A binder to this site on a bacterial VOC family protein had to cover exposed aliphatic and tryptophan side chains on β-strands, while accommodating a glycine-containing loop and the charged residues around them.

Target sequence: MIDHVGLDVRDYQKSLAFYRKALAPLDYELIVEIQGWAGFGRGGVPTFWIRGGRQTSQAVHIALRAKSREQVGAFHAAALAAGGRDNGEPGPRPHEHDYGAFVEDPDGHNIEAVCGEPA

Starting design, a three-helix minibinder of 73 residues: SMSPAERRRAQRLFFAILAEFLKRAEERGVPDEDIHEFKARLARLLAGVLFEGEDPEERARELRRLMEEILSR

Every structure and every effect on binding described here was computed, and none was measured. Each variant made replacements in the best binder so far, called the reference.

The first variant combined A19G, K39L and M67A. Binder Ala19 had touched target Ile34, Lys39 had lain against target Trp37 and Trp49, and Met67 had no consistent partner. Against the starting reference, it was predicted to be much worse. No reliable complex emerged, leaving the cause open, although glycine may have destabilized helix 1.

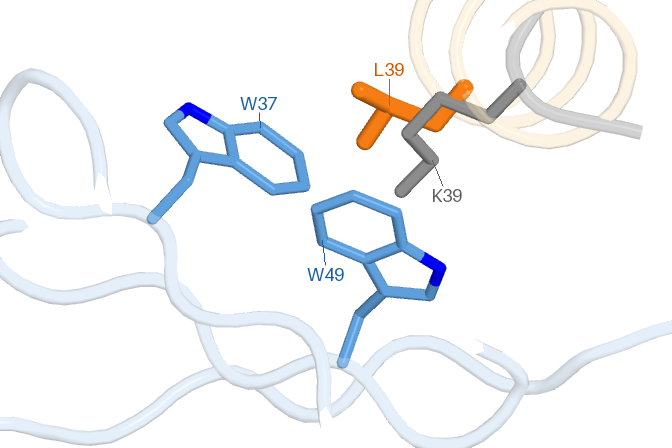
K39L beside target Trp37 and Trp49, with the old side chain gray, the new one orange and target residues blue. Here and below, any dashes link polar atoms that lie close in one sampled model; only those that persist from model to model count as bonds in the text.

A40G and L50V changed an alanine that grazed target Asp3 and His4 and a leucine resting on target Gly44. The computed change in binding was negligible, and the reference stayed. Binder Val50 and Ala47 met target Val45, perhaps compensating for the lost contact.

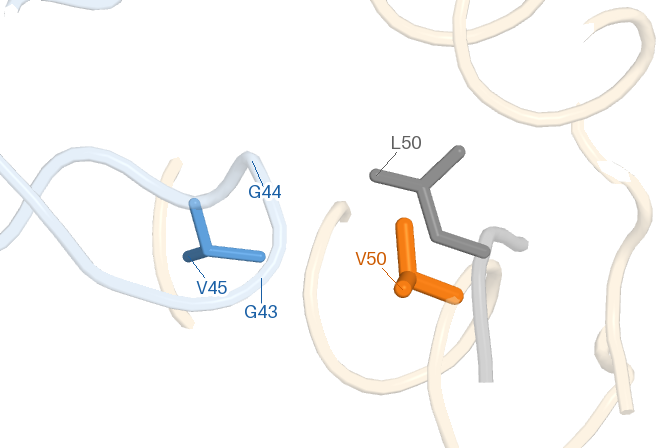
L50V beside target Gly43, Gly44 and Val45.

K39L and L46I replaced the lysine on target Trp37 and Trp49 and a leucine on target Val45. This variant showed far better predicted binding and became the reference. Leu39 kept both tryptophans, Ile46 added target Pro46, and binder Ile35 reached target Trp37. Leucine plausibly covered the rings without the cost of burying a charge, which also cast suspicion on A19G or M67A in the first variant.

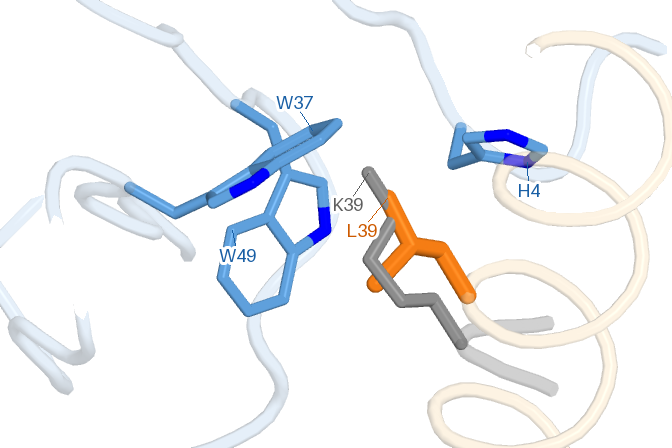
K39L with target His4, Trp37 and Trp49.

F15L, L18M and K23N altered helix 1. Phe15 had covered target Ile31, Val32 and Pro46, Leu18 had bridged target Ile34 and Trp49, and Lys23 had brushed target Gln35. Modelled in complex, the variant seemed a much weaker binder. Met18 and Asn23 kept their partners, but Leu15 reached only Val32, suggesting that the broad ring mattered.

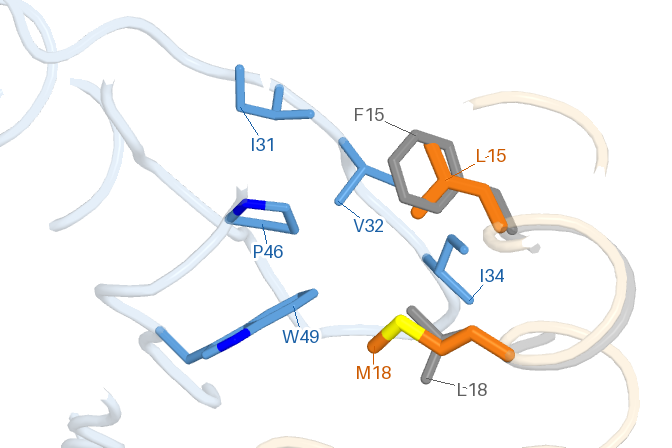
F15L and L18M among target Ile31, Val32, Ile34, Pro46 and Trp49.

L18V, A19L and I46A changed two residues on target Ile34 and the isoleucine on target Val45 and Pro46. The prediction was far worse than for the reference. The binder could not be placed with confidence; possibly two shortened side chains left gaps while Leu19 crowded its neighbours.

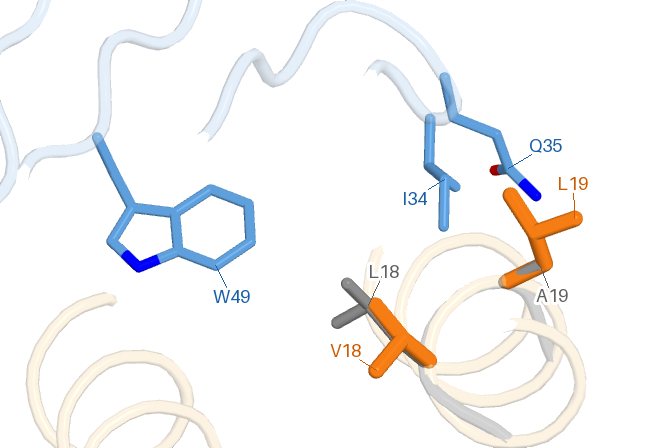
L18V and A19L, laid onto the reference pose, near target Ile34, Gln35 and Trp49.

L18R, A19L and F51I changed the same pair on target Ile34, plus the phenylalanine on target Gly43 and Val45. Computed binding fell sharply. No dependable pose was found, and a charged arginine between nonpolar side chains was one likely burden.

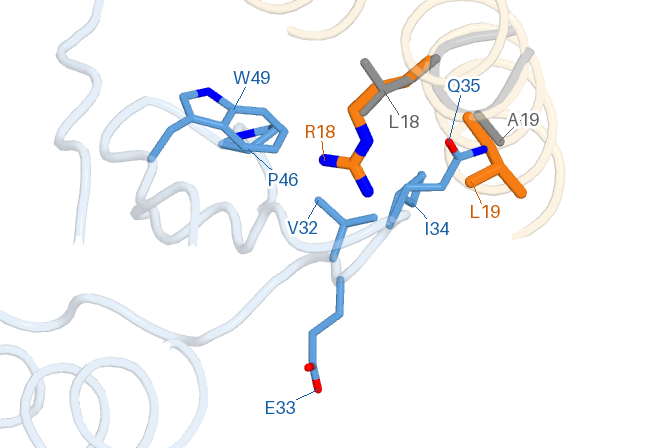
L18R and A19L, overlaid on the reference pose, near target Val32, Ile34 and Trp49.

L42G and L50K replaced leucines lying on target Trp49 and Gly44, respectively. The variant showed much poorer predicted binding. Its placement was uncertain, but glycine could have both uncovered the tryptophan and loosened helix 2.

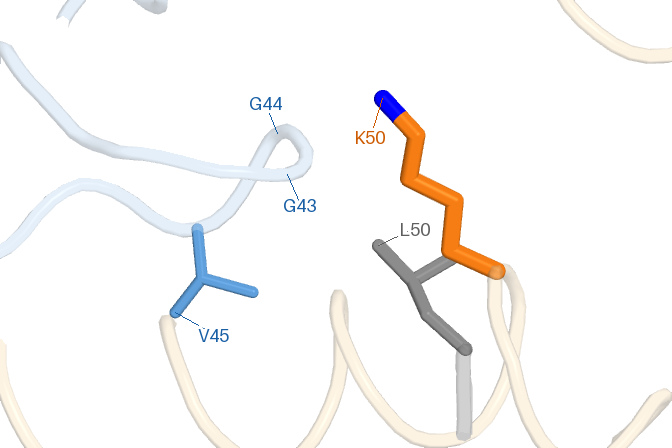
L50K beside target Gly43, Gly44 and Val45.

L18Y and F51L changed the bridge between target Ile34 and Trp49 and the ring on target Gly43 and Val45. As modelled, this seemed a far weaker binder. It had no convincing pose to inspect, though tyrosine may have been too bulky for the space.

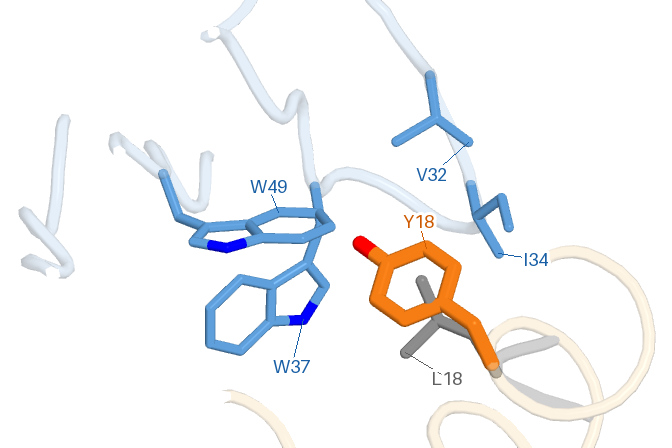
L18Y, laid onto the reference pose, among target Val32, Ile34, Trp37 and Trp49.

A43V, A47M and L50S ran along helix 2. Ala43 had skimmed target Val45, Pro46 and Thr47, while Ala47 sat on target Val45 and Leu50 on target Gly44. Against the reference, the variant was predicted to be worse. Val43 met target His4 and Met47 kept Val45, but Ser50 hardly reached the loop and binder His36 lost its hold on target His4 and Trp37. Those losses probably outweighed the gains.

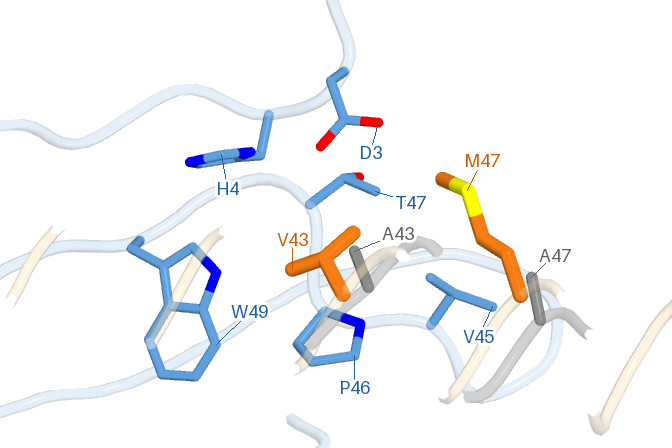
A43V and A47M near target His4, Val45, Pro46 and Thr47.

K23L, I35W and A40N replaced residues that, in turn, grazed target Gln35, leaned on target Trp37 and touched target His4. The computed change in binding was a large decrease. Without a trustworthy complex, the contacts offered no explanation.

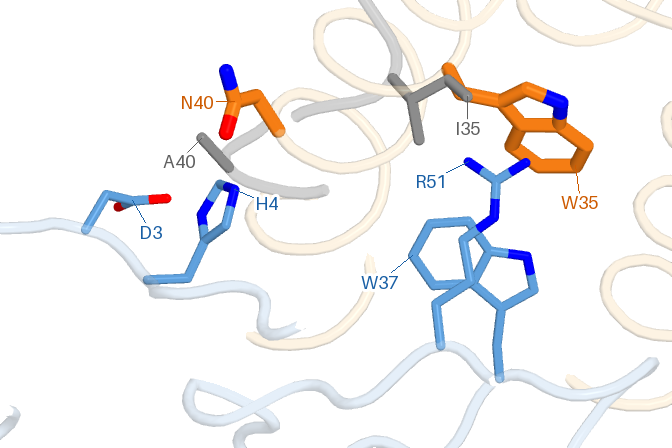
A40N and I35W with target Asp3, His4, Trp37 and Arg51.

E26Q, H36F and I46V came together. Glu26 had brushed target Gln35, His36 had hydrogen-bonded to the target's His4 backbone and touched its Gly6 and Trp37, and Ile46 had covered target Val45 and Pro46. The variant showed far poorer predicted binding. Phe36 spread onto target Trp49 and Arg51, but the binder shifted, Val46 lost steady contact, and binder Phe15 left target Ile31 and Val32. The new ring may have gained local packing at the expense of the overall fit.

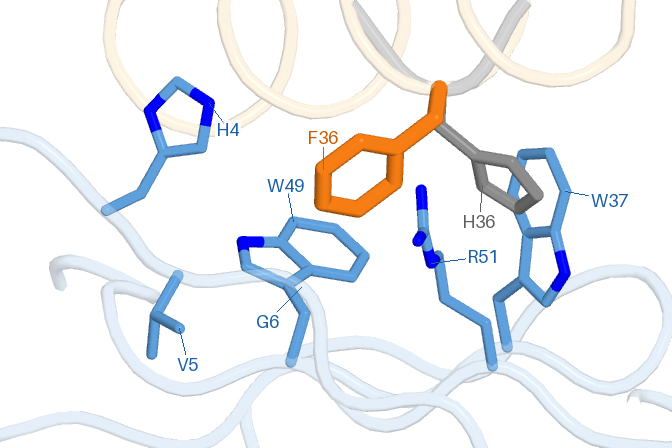
H36F, with the old binder laid onto the new pose, near target His4, Gly6, Trp37, Trp49 and Arg51.

I46L and F51E changed two residues on target Val45, which also touched target Pro46 and Gly43, respectively. In the modelled complex, the variant seemed about as good a binder as the reference, and was not kept. Leu46 held only Val45, and Glu51 had no regular partner. This suggested that Phe51 was dispensable and that the earlier gain owed more to Leu39 than to Ile46.

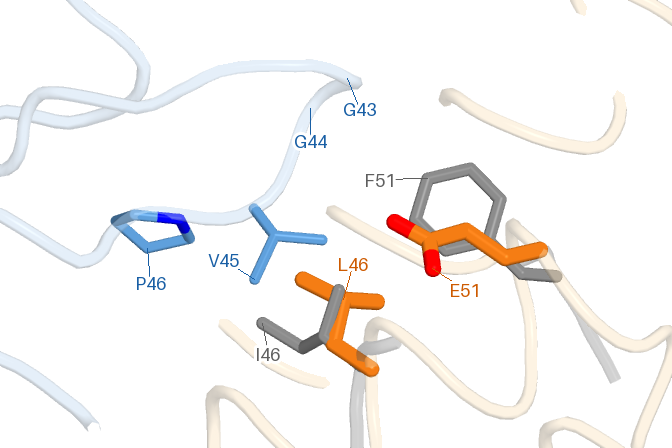
I46L and F51E along target Gly43, Gly44, Val45 and Pro46.

L42I and I46F replaced the leucine on target Trp49 and the isoleucine on target Val45 and Pro46. The prediction fell far below the reference. Ile42 slipped off the tryptophan and Phe46 merely grazed target Gly44, so shape apparently mattered as well as hydrophobicity.

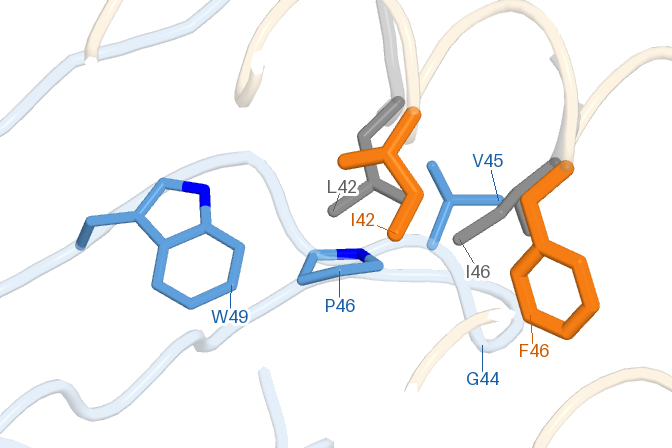
I46F and L42I near target Gly44, Val45, Pro46 and Trp49.

L22V, L42K and F51W changed residues resting, in order, on target Ile34 and Trp37, on Trp49, and on Gly43 and Val45. Computed binding dropped steeply. The pose moved, Val22 kept only Ile34, and neither Lys42 nor Trp51 held a contact. Reduced cover of both target tryptophans was a likely cause.

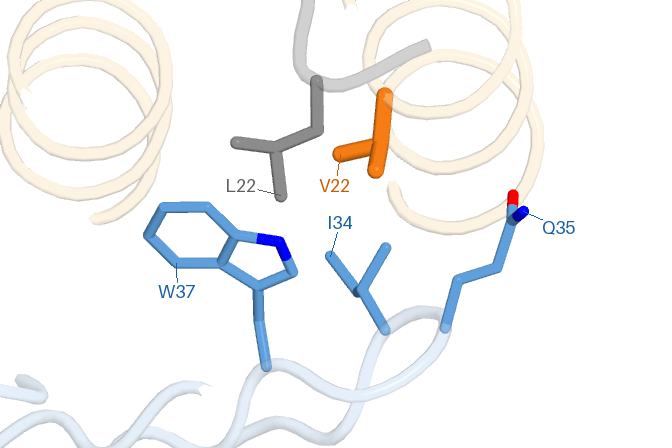
L22V beside target Ile34, Gln35 and Trp37.

F15N and L18F replaced the ring on target Ile31, Val32 and Pro46 and the leucine on target Ile34 and Trp49. The variant showed much poorer predicted binding. Asn15 touched only Ile34, and although Phe18 added Val32, it apparently could not substitute for a ring at position 15.

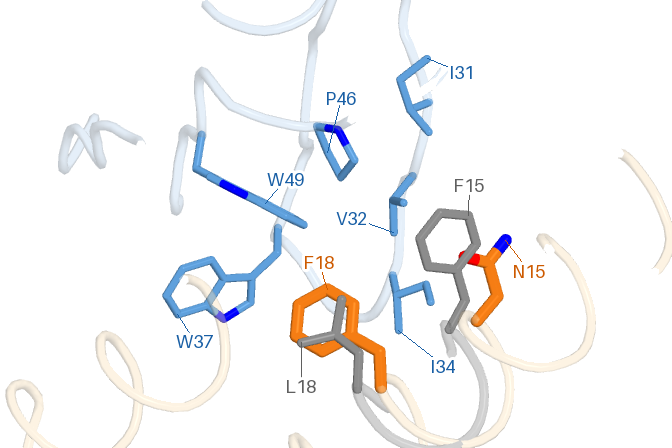
L18F and F15N among target Ile31, Val32, Ile34, Pro46 and Trp49.

Q11L, K23L and A43L replaced a glutamine hydrogen-bonded to the target's Gly44 backbone and two residues in only glancing contact. As modelled, this seemed a far weaker binder. No pose was reliable, but a leucine side chain could not have made that hydrogen bond, which may have contributed.

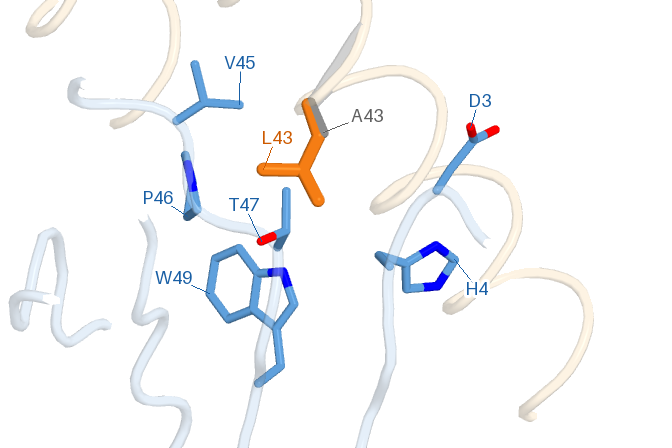
A43L, overlaid on the reference pose, near target His4, Pro46, Thr47 and Trp49.

L39V, A43L and I46Y changed the leucine on both target tryptophans, the alanine skimming target Val45 through Thr47, and the isoleucine on target Val45 and Pro46. Against the reference, it was predicted to be much worse. Leu43 reached target His4 and Pro46, but Val39 lost target Trp37 and Tyr46 only brushed target Gly44. Valine was probably too short and tyrosine too large.

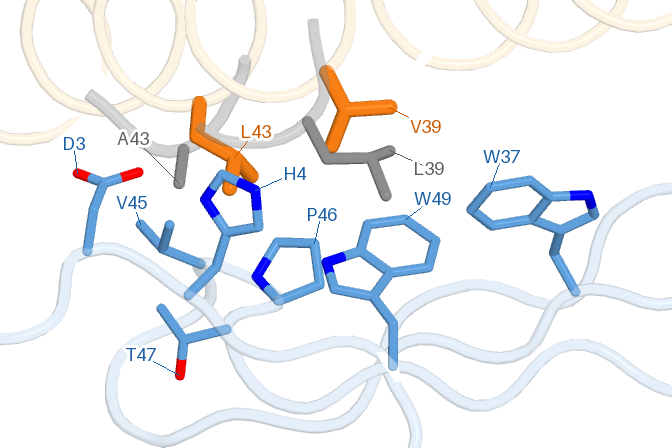
A43L and L39V with target His4, Trp37, Pro46 and Trp49.

A43E, E57Q and R65A changed that same lightly engaged alanine and two helix 3 residues without steady target contacts. The computed change in binding was an increase, and this variant became the reference. Glu43 lay along target Pro46 and Thr47 and hydrogen-bonded to target Trp49. A carboxylate pairing with the indole NH was a plausible reason, although the helix 3 replacements could also have helped.

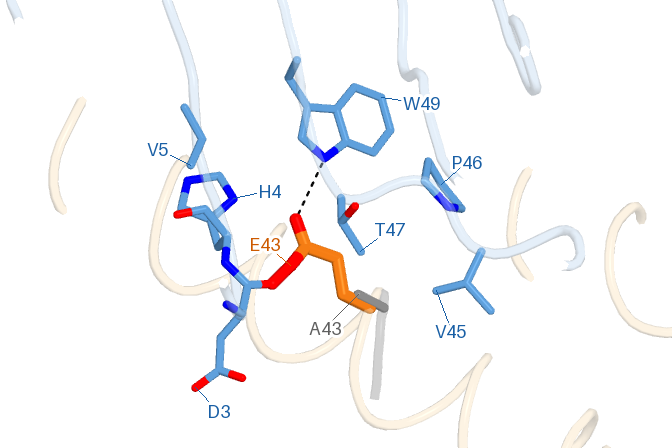
A43E near target Pro46, Thr47 and Trp49.

E43S and F51D replaced that glutamate on target Pro46, Thr47 and Trp49 and the phenylalanine on target Gly43 and Val45. The variant showed poorer predicted binding. Ser43 bonded to the Pro46 backbone instead of Trp49, and Asp51 made no lasting contact. Since an acid at position 51 had been tolerated before, losing Glu43 was the likelier cause.

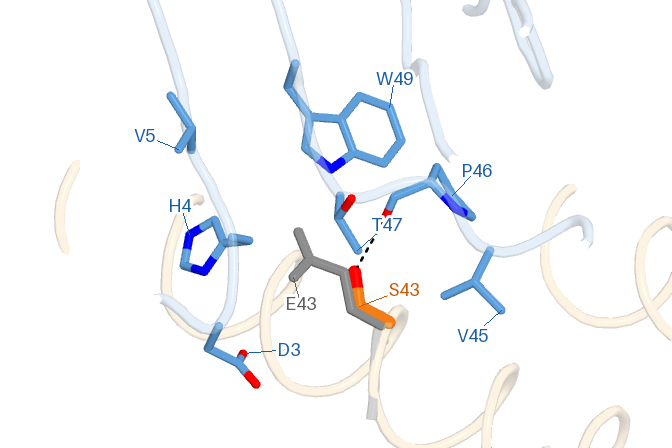
E43S near target Pro46, Thr47 and Trp49.

The best design carried K39L, A43E, L46I, E57Q and R65A, and was predicted to bind far better than the starting design, with a confidently modelled interface.

Final sequence: SMSPAERRRAQRLFFAILAEFLKRAEERGVPDEDIHEFLARLERLIAGVLFEGEDPQERARELRALMEEILSR

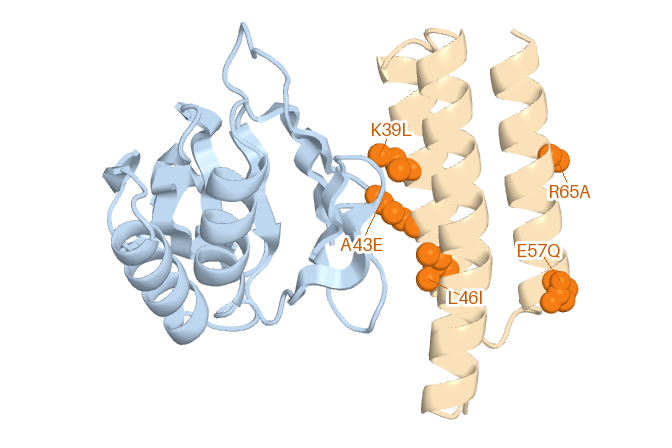
The final complex, with the target pale blue, the binder pale orange and side chains that differ from the start as orange spheres.

The predictions favored a closely fitted nonpolar face on helices 1 and 2. It placed binder Phe15 over target Ile31, Val32 and Pro46, a small Ala19 against target Ile34, and leucines 18, 22, 39 and 42, with Ile35, across target Ile34, Trp37 and Trp49. Isoleucine or leucine at binder position 46 suited target Val45, while position 51 appeared more forgiving. The favored polar residues had specific partners: binder Gln11 with the target's Gly44 backbone, Asp32 with target Arg51, and Glu43 with target Trp49.

The predictions disfavored variants with smaller side chains at binder positions 15, 22 or 39, aromatic rings at 18 or 46, phenylalanine at 36, glycine at 19 or 42, or positive charges against the target's tryptophans. Because replacements always came in groups, each of these preferences remained an inference.